Engineer: An isoleucine sits in a greasy stretch of helix on our target, a bacterial cytochrome c, and a helical minibinder lies across it.

The target sequence: MSTKKSKLLLAGVMLAITGGAFAATDADTQAQLDAIKGAIPKFAVPMREVGDRFQNMYFAAKDGNWALAAYMSKYMNGAMNPAKLTKAEEYKTWKSFYEGKFAAVDKTIQAKDLNGFEAAYTKVIDDCNSCHKKMDYPFIKVVKMKAPADIGIDYTVKSEPGDVPK

The starting binder: SKKIEQLKKALKEYGISLQEFNQLAYAAAKNMYEIGPEFGDELVNDFAEFLESDDPQAAVNYVEALIKNQDILMEKYEELQQ

Co-folded model of the target and the binder:
């Protein structure tokens, strides 16, 4: 099998840059930036990541793992960052939803308010589906799930929302 | 252009080649959700800021984030090549 360096050289250079004697031109550098932009996940992938974290959040809050619930809320929002670059209009709608509609859910997580969380979580599902309908995807209907998306996590660890690292 | 000049200056400041940059940055773009949410979100956010901002510090921040994560990014790059 080739060495680690040989594998990288053989497999990695779609941009025809050999690491050779010539400094990269502005055109070469732009081509590499374009390739990197093209590798950024399309909108369906960020939205799947959102769905998984939204699903996991429910089970974390339900069982008192409030740090995990807060973590899932934070990185549900973070998972949408690629849309800034790939779907700017949809990203604006996401930002408005997260800061406006989802804020009620996030407040209940910060307060460790399980009854308020149950009500706010159920209500925000309608907002998820309203956006899907507006974007011409009414057949993508969010429901309250019966199991988390990630079964490799212990949702029963007791924690505080403030335990999430910065 | 200005973005390219900012990137080249940042690469020179950290002593990495354009080839090394491409390997790290491509791996980051392809694997941002698998690296770990906190690191993936940082890398995407820094790349977006680099592309959108006129502040040369944005290019520095992006290159620094790639270097900070270079071991896992190189591992992911090698996986892409298989």
């Amino acid at each position: 099998m080739s060495t680690k360096k040989s594998k990288l050289l053989l497999a990695g250079v779609m941009l025809a840059i050999t690491g050779g004697a010539f400094a990269a031109t502005d055109a070469d550098t732009q081509a590499q930036l374009d390739a990197i932009k093209g590798a950024i996940p399309k909108f369906a992938v960020p939205m799947r990541e959102v769905g998984d974290r939204f699903q996991n959040m429910y089970f974390a809050a339900k069982d008192g793992n409030w740090a995990l619930a807060a973590y899932m809320s934070k990185y549900m929002n973070g998972a949408m960052n690629p849309a800034k670059l790939t779907k700017a209009e949809e990203y604006k709608t996401w930002k408005s939803f997260y800061e406006g509609k989802f804020a009620a859910v996030d407040k209940t997580i910060q307060a460790k308010d399980l009854n308020g969380f149950e009500a706010a979580y159920t209500k925000v599902i309608d907002d998820c589906n309203s956006c899907h309908k507006k974007m011409d995807y009414p057949f993508i209907k969010v429901v309250k799930m019966k199991a988390p998306a990630d079964i490799g996590i212990d949702y029963t660890v007791k924690s505080e929302p403030g335990d999430v690292p910065k | 252009s200005k973005k390219i000049e900012q990137l080249k200056k940042a690469l020179k400041e950290y002593g990495i080649s354009l080839q090394e940059f491409n390997q790290l940055a491509y791996a980051a773009a392809k694997n941002m959700y698998e690296i770990g949410p906190e690191f993936g979100d940082e890398l995407v956010n820094d790349f977006a800021e680099f592309l959108e901002s006129d502040d040369p510090q944005a290019a520095v921040n992006y290159v620094e984030a790639l270097i900070k994560n270079q071991d896992i990014l190189m591992e992911k790059y090698e996986e892409l090549q298989q």

Analyst: That is the target's Ile36, covered by binder Phe21, Ala25 and Phe47. All structures and binding effects here come from prediction, with no laboratory measurement behind them.

Engineer: What do N22A and Q23I do to the binder?

Analyst: Predicted binding is greatly reduced. In the second helix, binder Asn22 rests against target Gln32, while Gln23 has no lasting partner. The variant cannot be placed reliably, so losing the Gln32 contact is only a possible cause.

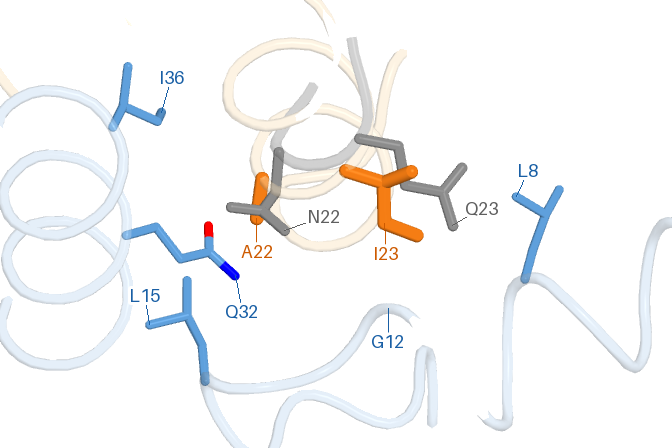
N22A and Q23I overlaid on the earlier pose near target Gln32 and Ile36, with old side chains gray, new ones orange and target residues blue. The close-ups each come from a single predicted structure, whose polar contacts are dashed; the text counts only contacts that most of the models share.

Engineer: Back on the starting design, what about A29V with F47L?

Analyst: The predicted effect is strongly negative, with no dependable pose. Binder Ala29 fits against target Ala39 and Ile40, and Phe47, in the third helix, spans target Ile36, Lys37, Ile40 and Leu85. Valine may crowd the first spot, or leucine may underfill the second.

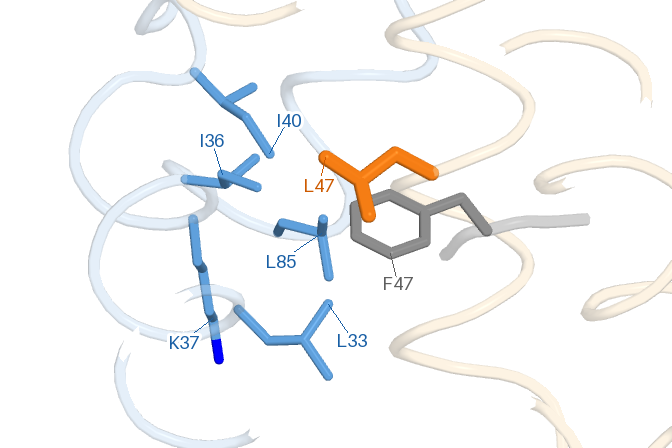
F47L beside target Leu33, Ile36, Lys37, Ile40 and Leu85.

Engineer: And F21I with F47D?

Analyst: That pair is predicted to be very damaging, and its placement is uncertain. Binder Phe21 normally covers target Leu33 and Ile36. Both rings leave the hydrophobic patch together, and burying aspartate's charge there would probably be costly.

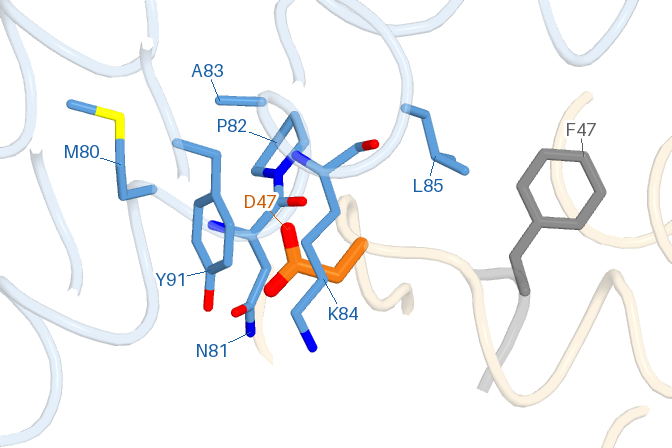
F47D superimposed on the earlier pose, with target Asn81, Pro82, Lys84 and Leu85.

Engineer: What does D41I do alone?

Analyst: Predicted binding is improved. Binder Asp41, in the third helix, touches only target Gly78, whereas isoleucine also reaches Tyr75, Ala79 and Asn81. A branched hydrocarbon probably suits this largely nonpolar surface better than a carboxylate. Binder Asn45 also gains a hydrogen bond to target Asn81, though Val44 loses touch with it. This becomes the best design so far.

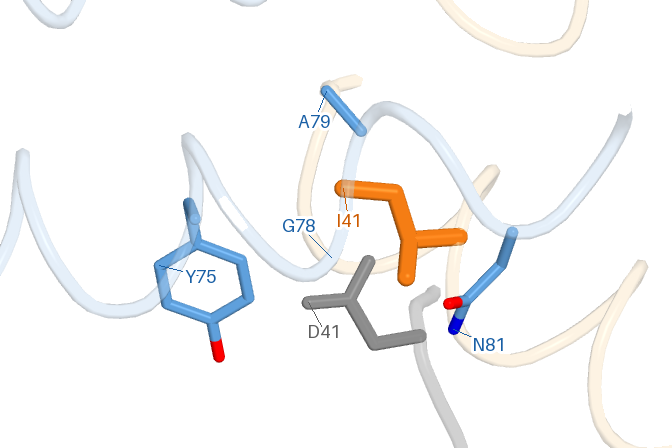
D41I with target Tyr75, Gly78, Ala79 and Asn81.

Engineer: On top of that, K8R and D46L?

Analyst: Predicted binding is essentially unchanged, so neither is kept. In the first helix, binder Arg8 preserves lysine's salt bridge to target Asp26 and adds hydrogen bonds to the backbone of Ala24 and Thr25. Binder position 46 stays off the interface, and Lys30 loses target Ala39. Extra hydrogen bonds need not bring a net gain.

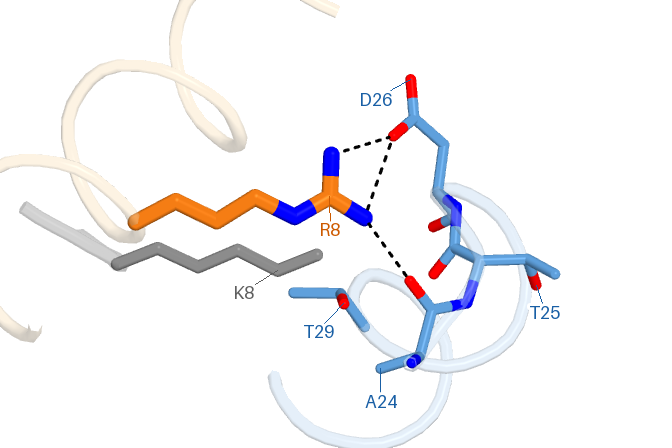
K8R near target Ala24, Thr25, Asp26 and Thr29.

Engineer: How about E20M with F47M?

Analyst: Predicted binding is sharply reduced, and no convincing pose emerges. Binder Glu20 has no regular target contact, so suspicion falls on Phe47. Flexible methionine may be a poor substitute for a broad ring, although this pair cannot establish that.

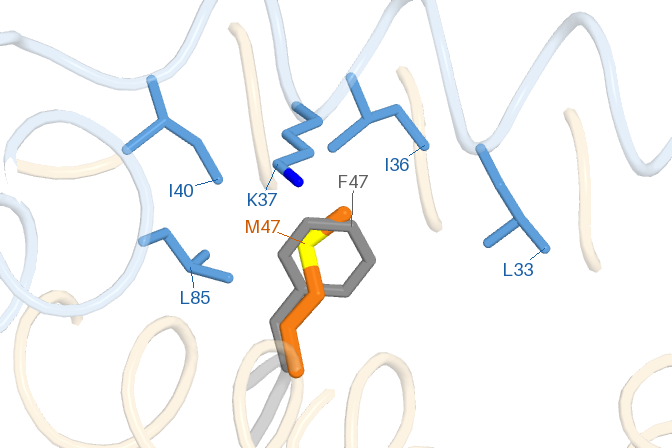
F47M among target Leu33, Ile36, Lys37, Ile40 and Leu85.

Engineer: What happens with L7Q and E52M?

Analyst: The predicted effect is heavily negative, leaving the pose unresolved. Binder Leu7 only grazes target Thr29 and Leu33, and Glu52 only brushes target Lys84. Such light contacts do not explain the drop. Leu7 might help hold the binder's own helices together.

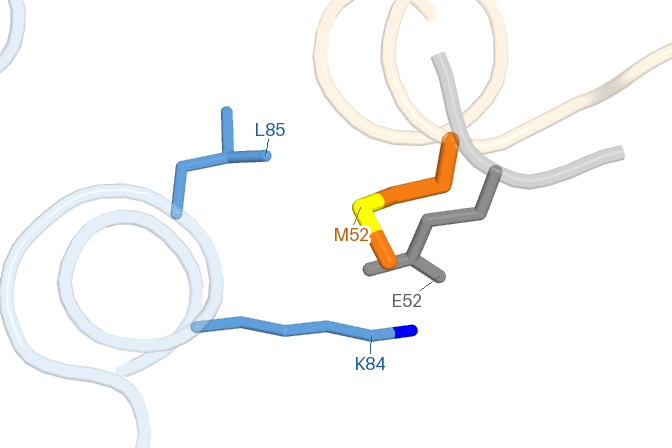
E52M mapped onto the earlier pose beside target Lys84 and Leu85.

Engineer: And L7V with A25K?

Analyst: These are predicted to be severely damaging, with no trustworthy pose. Binder Ala25 lies against target Ile36, where a long, charged lysine would probably struggle to fit. But Leu7 is replaced again, and that could also contribute.

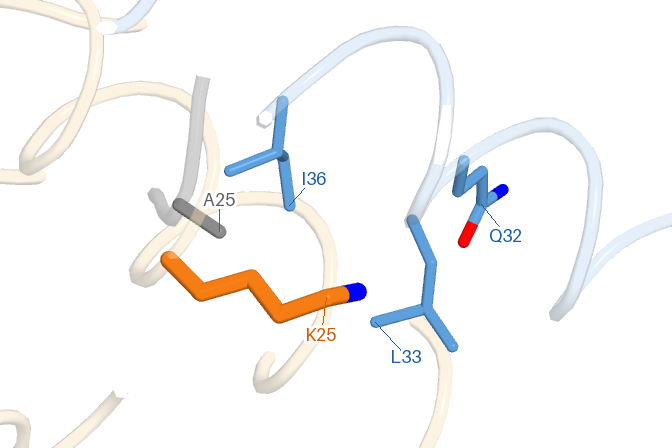
A25K next to target Gln32, Leu33 and Ile36.

Engineer: What if K8R comes with Y26L?

Analyst: The combination is predicted to be advantageous, and both carry forward. Binder Arg8 keeps the salt bridge to target Asp26 and hydrogen-bonds to the Ala24 backbone. Binder position 26 moves from target Ala39 to Ile36, a natural partner for leucine. Since K8R brings no gain alongside D46L, Y26L may matter more, but it is never tested alone.

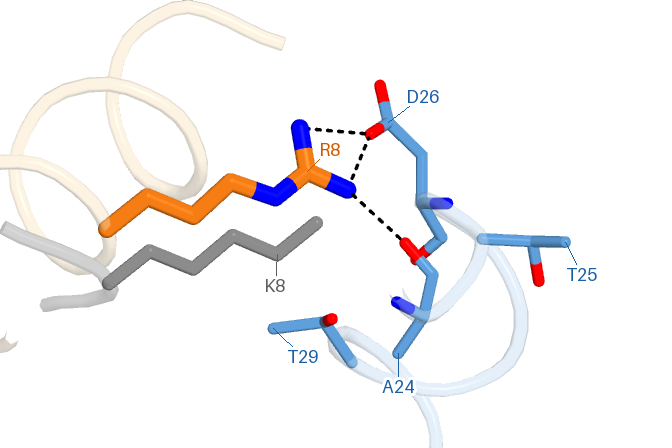
K8R with target Ala24, Thr25, Asp26 and Thr29.

Engineer: What about F50L by itself?

Analyst: Predicted binding is drastically reduced. Binder Phe50, in the third helix, leans on target Leu33, and with leucine the complex has no reliable arrangement. Here a single mutation is responsible, suggesting that hydrophobicity is insufficient without the ring's size or shape.

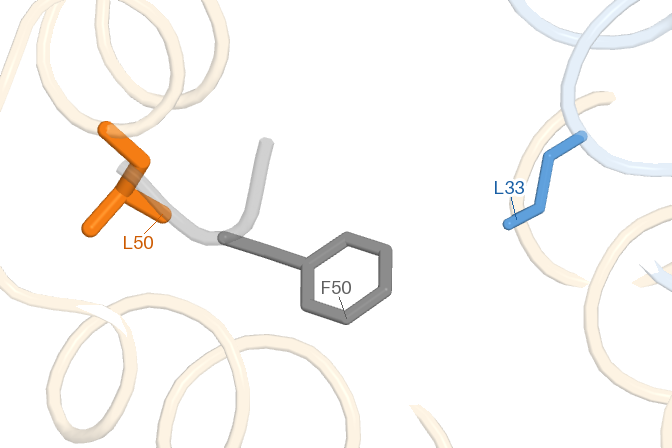
F50L placed on the earlier pose beside target Leu33.

Engineer: Next, I4R and V44M?

Analyst: The predicted effect is negative. Binder Arg4 retains isoleucine's contacts with target Asp26, Thr29 and Gln30, adding a salt bridge to Asp26 and a hydrogen bond to Gln30. However, binder Met44 abandons valine's place against target Asn81, Pro82 and Leu85 for Ile40. The binder shifts, and its Phe21 loses target Leu33. Disturbed packing may outweigh the new polar bonds.

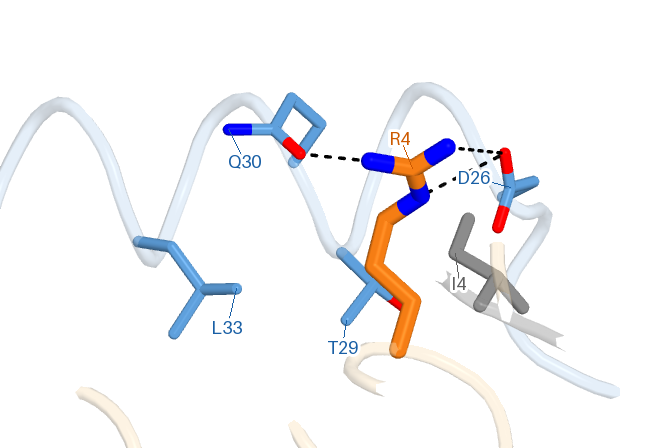
I4R among target Asp26, Thr29, Gln30 and Leu33.

Engineer: How do N22I and Y33N fare?

Analyst: Predicted binding is much reduced. Binder Ile22 still meets target Gln32. Tyr33, in the binder's loop, lies across target Pro41, Val45, Pro46, Glu49, Ala79 and Pro82 and hydrogen-bonds to the Ala79 backbone. Asparagine reaches only Glu49, albeit with a hydrogen bond, and the pose moves. Losing the ring's coverage is the likelier cause.

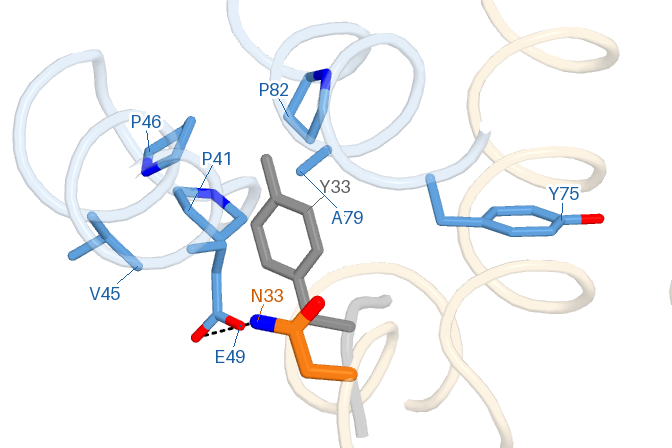
Y33N with target Pro41, Val45, Pro46, Glu49, Ala79 and Pro82.

Engineer: And P37K with I41T?

Analyst: They are predicted to be highly damaging. Binder loop position 37 leaves target Tyr75 for Arg53, bringing like charges together and giving up proline's rigidity. Binder Thr41 keeps target Gly78 and gains a backbone hydrogen bond to Asn81, but is smaller and more polar than isoleucine. Either mutation could be responsible.

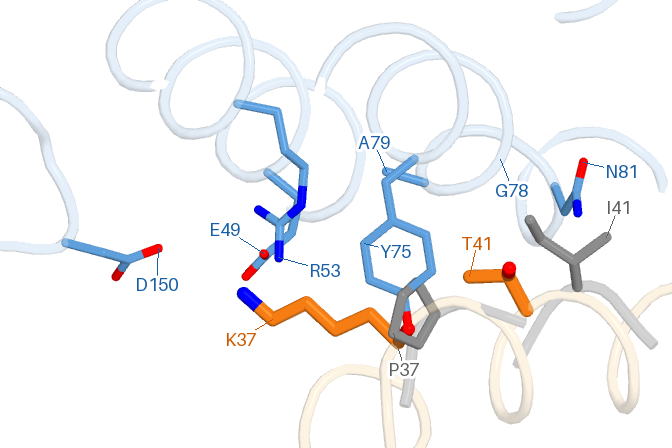
I41T and P37K near target Arg53, Tyr75, Gly78 and Asn81.

Engineer: What does Y33Q do alone?

Analyst: Its predicted effect is strongly negative, and the binder finds no settled position. This isolates binder Tyr33. Glutamine can form hydrogen bonds but, like asparagine, lacks the flat surface that seems to suit the target's prolines and Val45.

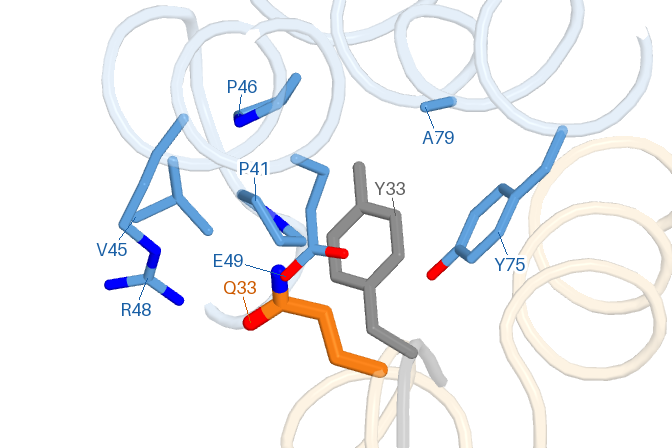
Y33Q overlaid on the earlier pose with target Pro41, Val45, Pro46, Glu49 and Ala79.

Engineer: What about M32V and E34D in the same loop?

Analyst: Predicted binding is improved, making this the best design so far. Binder Val32 keeps target Pro41 but gives up methionine's contact with Ile40, and position 34 has no steady partner either way. Elsewhere, binder Ile41 gains target Ala79 and a backbone hydrogen bond to Asn81, while Ala48 reaches target Lys84. The shorter side chains may let the third helix settle better.

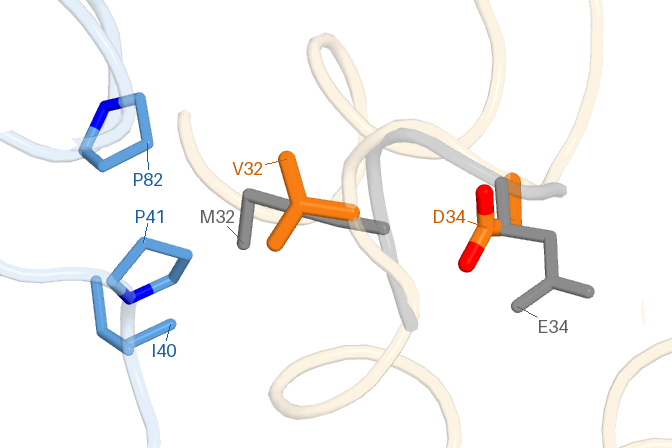
M32V and E34D near target Ile40, Pro41 and Pro82.

Engineer: Then P37A with N45D?

Analyst: Predicted binding is steeply reduced, with no credible pose. Beforehand, binder Pro37 rests on target Tyr71 and Asn45 hydrogen-bonds to target Lys84. Aspartate should suit a lysine, so a loop loosened by losing proline is the more plausible explanation.

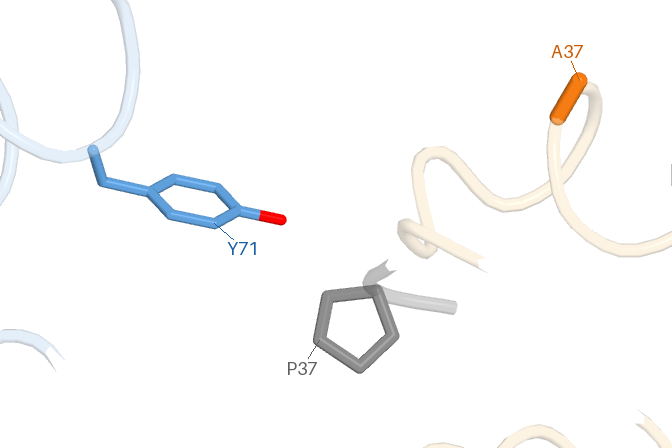
P37A superimposed on the earlier pose beside target Tyr71.

Engineer: And F39N with N45D?

Analyst: The predicted effect is positive, and both are kept. Binder Asp45 turns the hydrogen bond with target Lys84 into a salt bridge, while binder Ala48 and Glu49 lose their links to that lysine. Binder position 39 stays clear of the target, though it could act indirectly, so the credit remains open. The result does strengthen the suspicion against P37A.

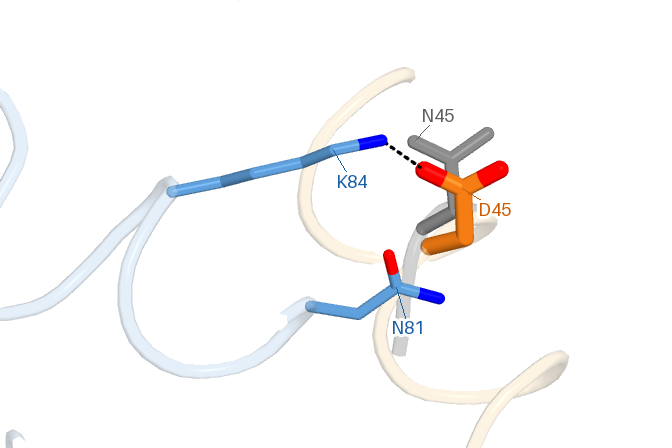
N45D with target Asn81 and Lys84.

Engineer: Which design is best overall?

Analyst: This latest one, carrying K8R, Y26L, M32V, E34D, F39N, D41I and N45D. Its predicted binding is greatly improved over the start, and its interface is modelled with confidence.

Its sequence: SKKIEQLRKALKEYGISLQEFNQLALAAAKNVYDIGPENGIELVDDFAEFLESDDPQAAVNYVEALIKNQDILMEKYEELQQ

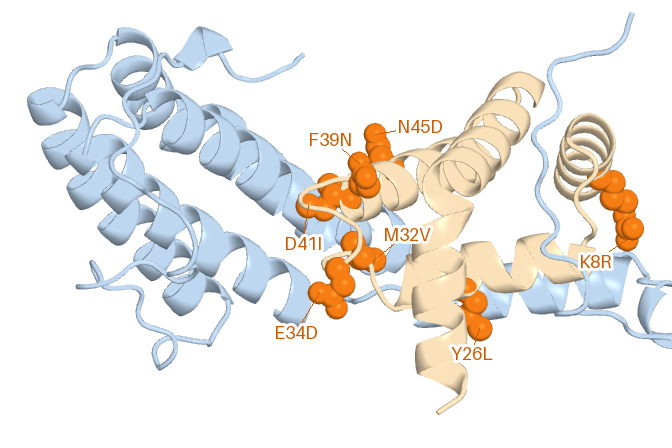
The whole final complex, with the target pale blue, the binder pale orange and side chains that differ from the start as orange spheres.

Engineer: So what does this target want from a binder?

Analyst: The predictions favor broad hydrophobic coverage of target Leu33, Ile36, Ile40 and Leu85, supplied by binder Phe21, Phe47 and Phe50, with small alanines at 25 and 29. They also favor binder Tyr33 against target Val45, Pro46 and Ala79, Ile41 over target Tyr75 and Gly78, and compact Val44 against target Asn81 and Pro82. At the edges, they favor complementary charges, with binder Arg8 or Lys8 at target Asp26 and Asp45 at target Lys84.

They disfavor giving up the interface rings, putting charges into the hydrophobic patch, replacing binder Leu7 or Pro37, and trading packing for polar bonds. The evidence is clearest for binder Tyr33, Ile41 and Phe50, the positions mutated singly, and the rest is inferred from contacts and paired mutations.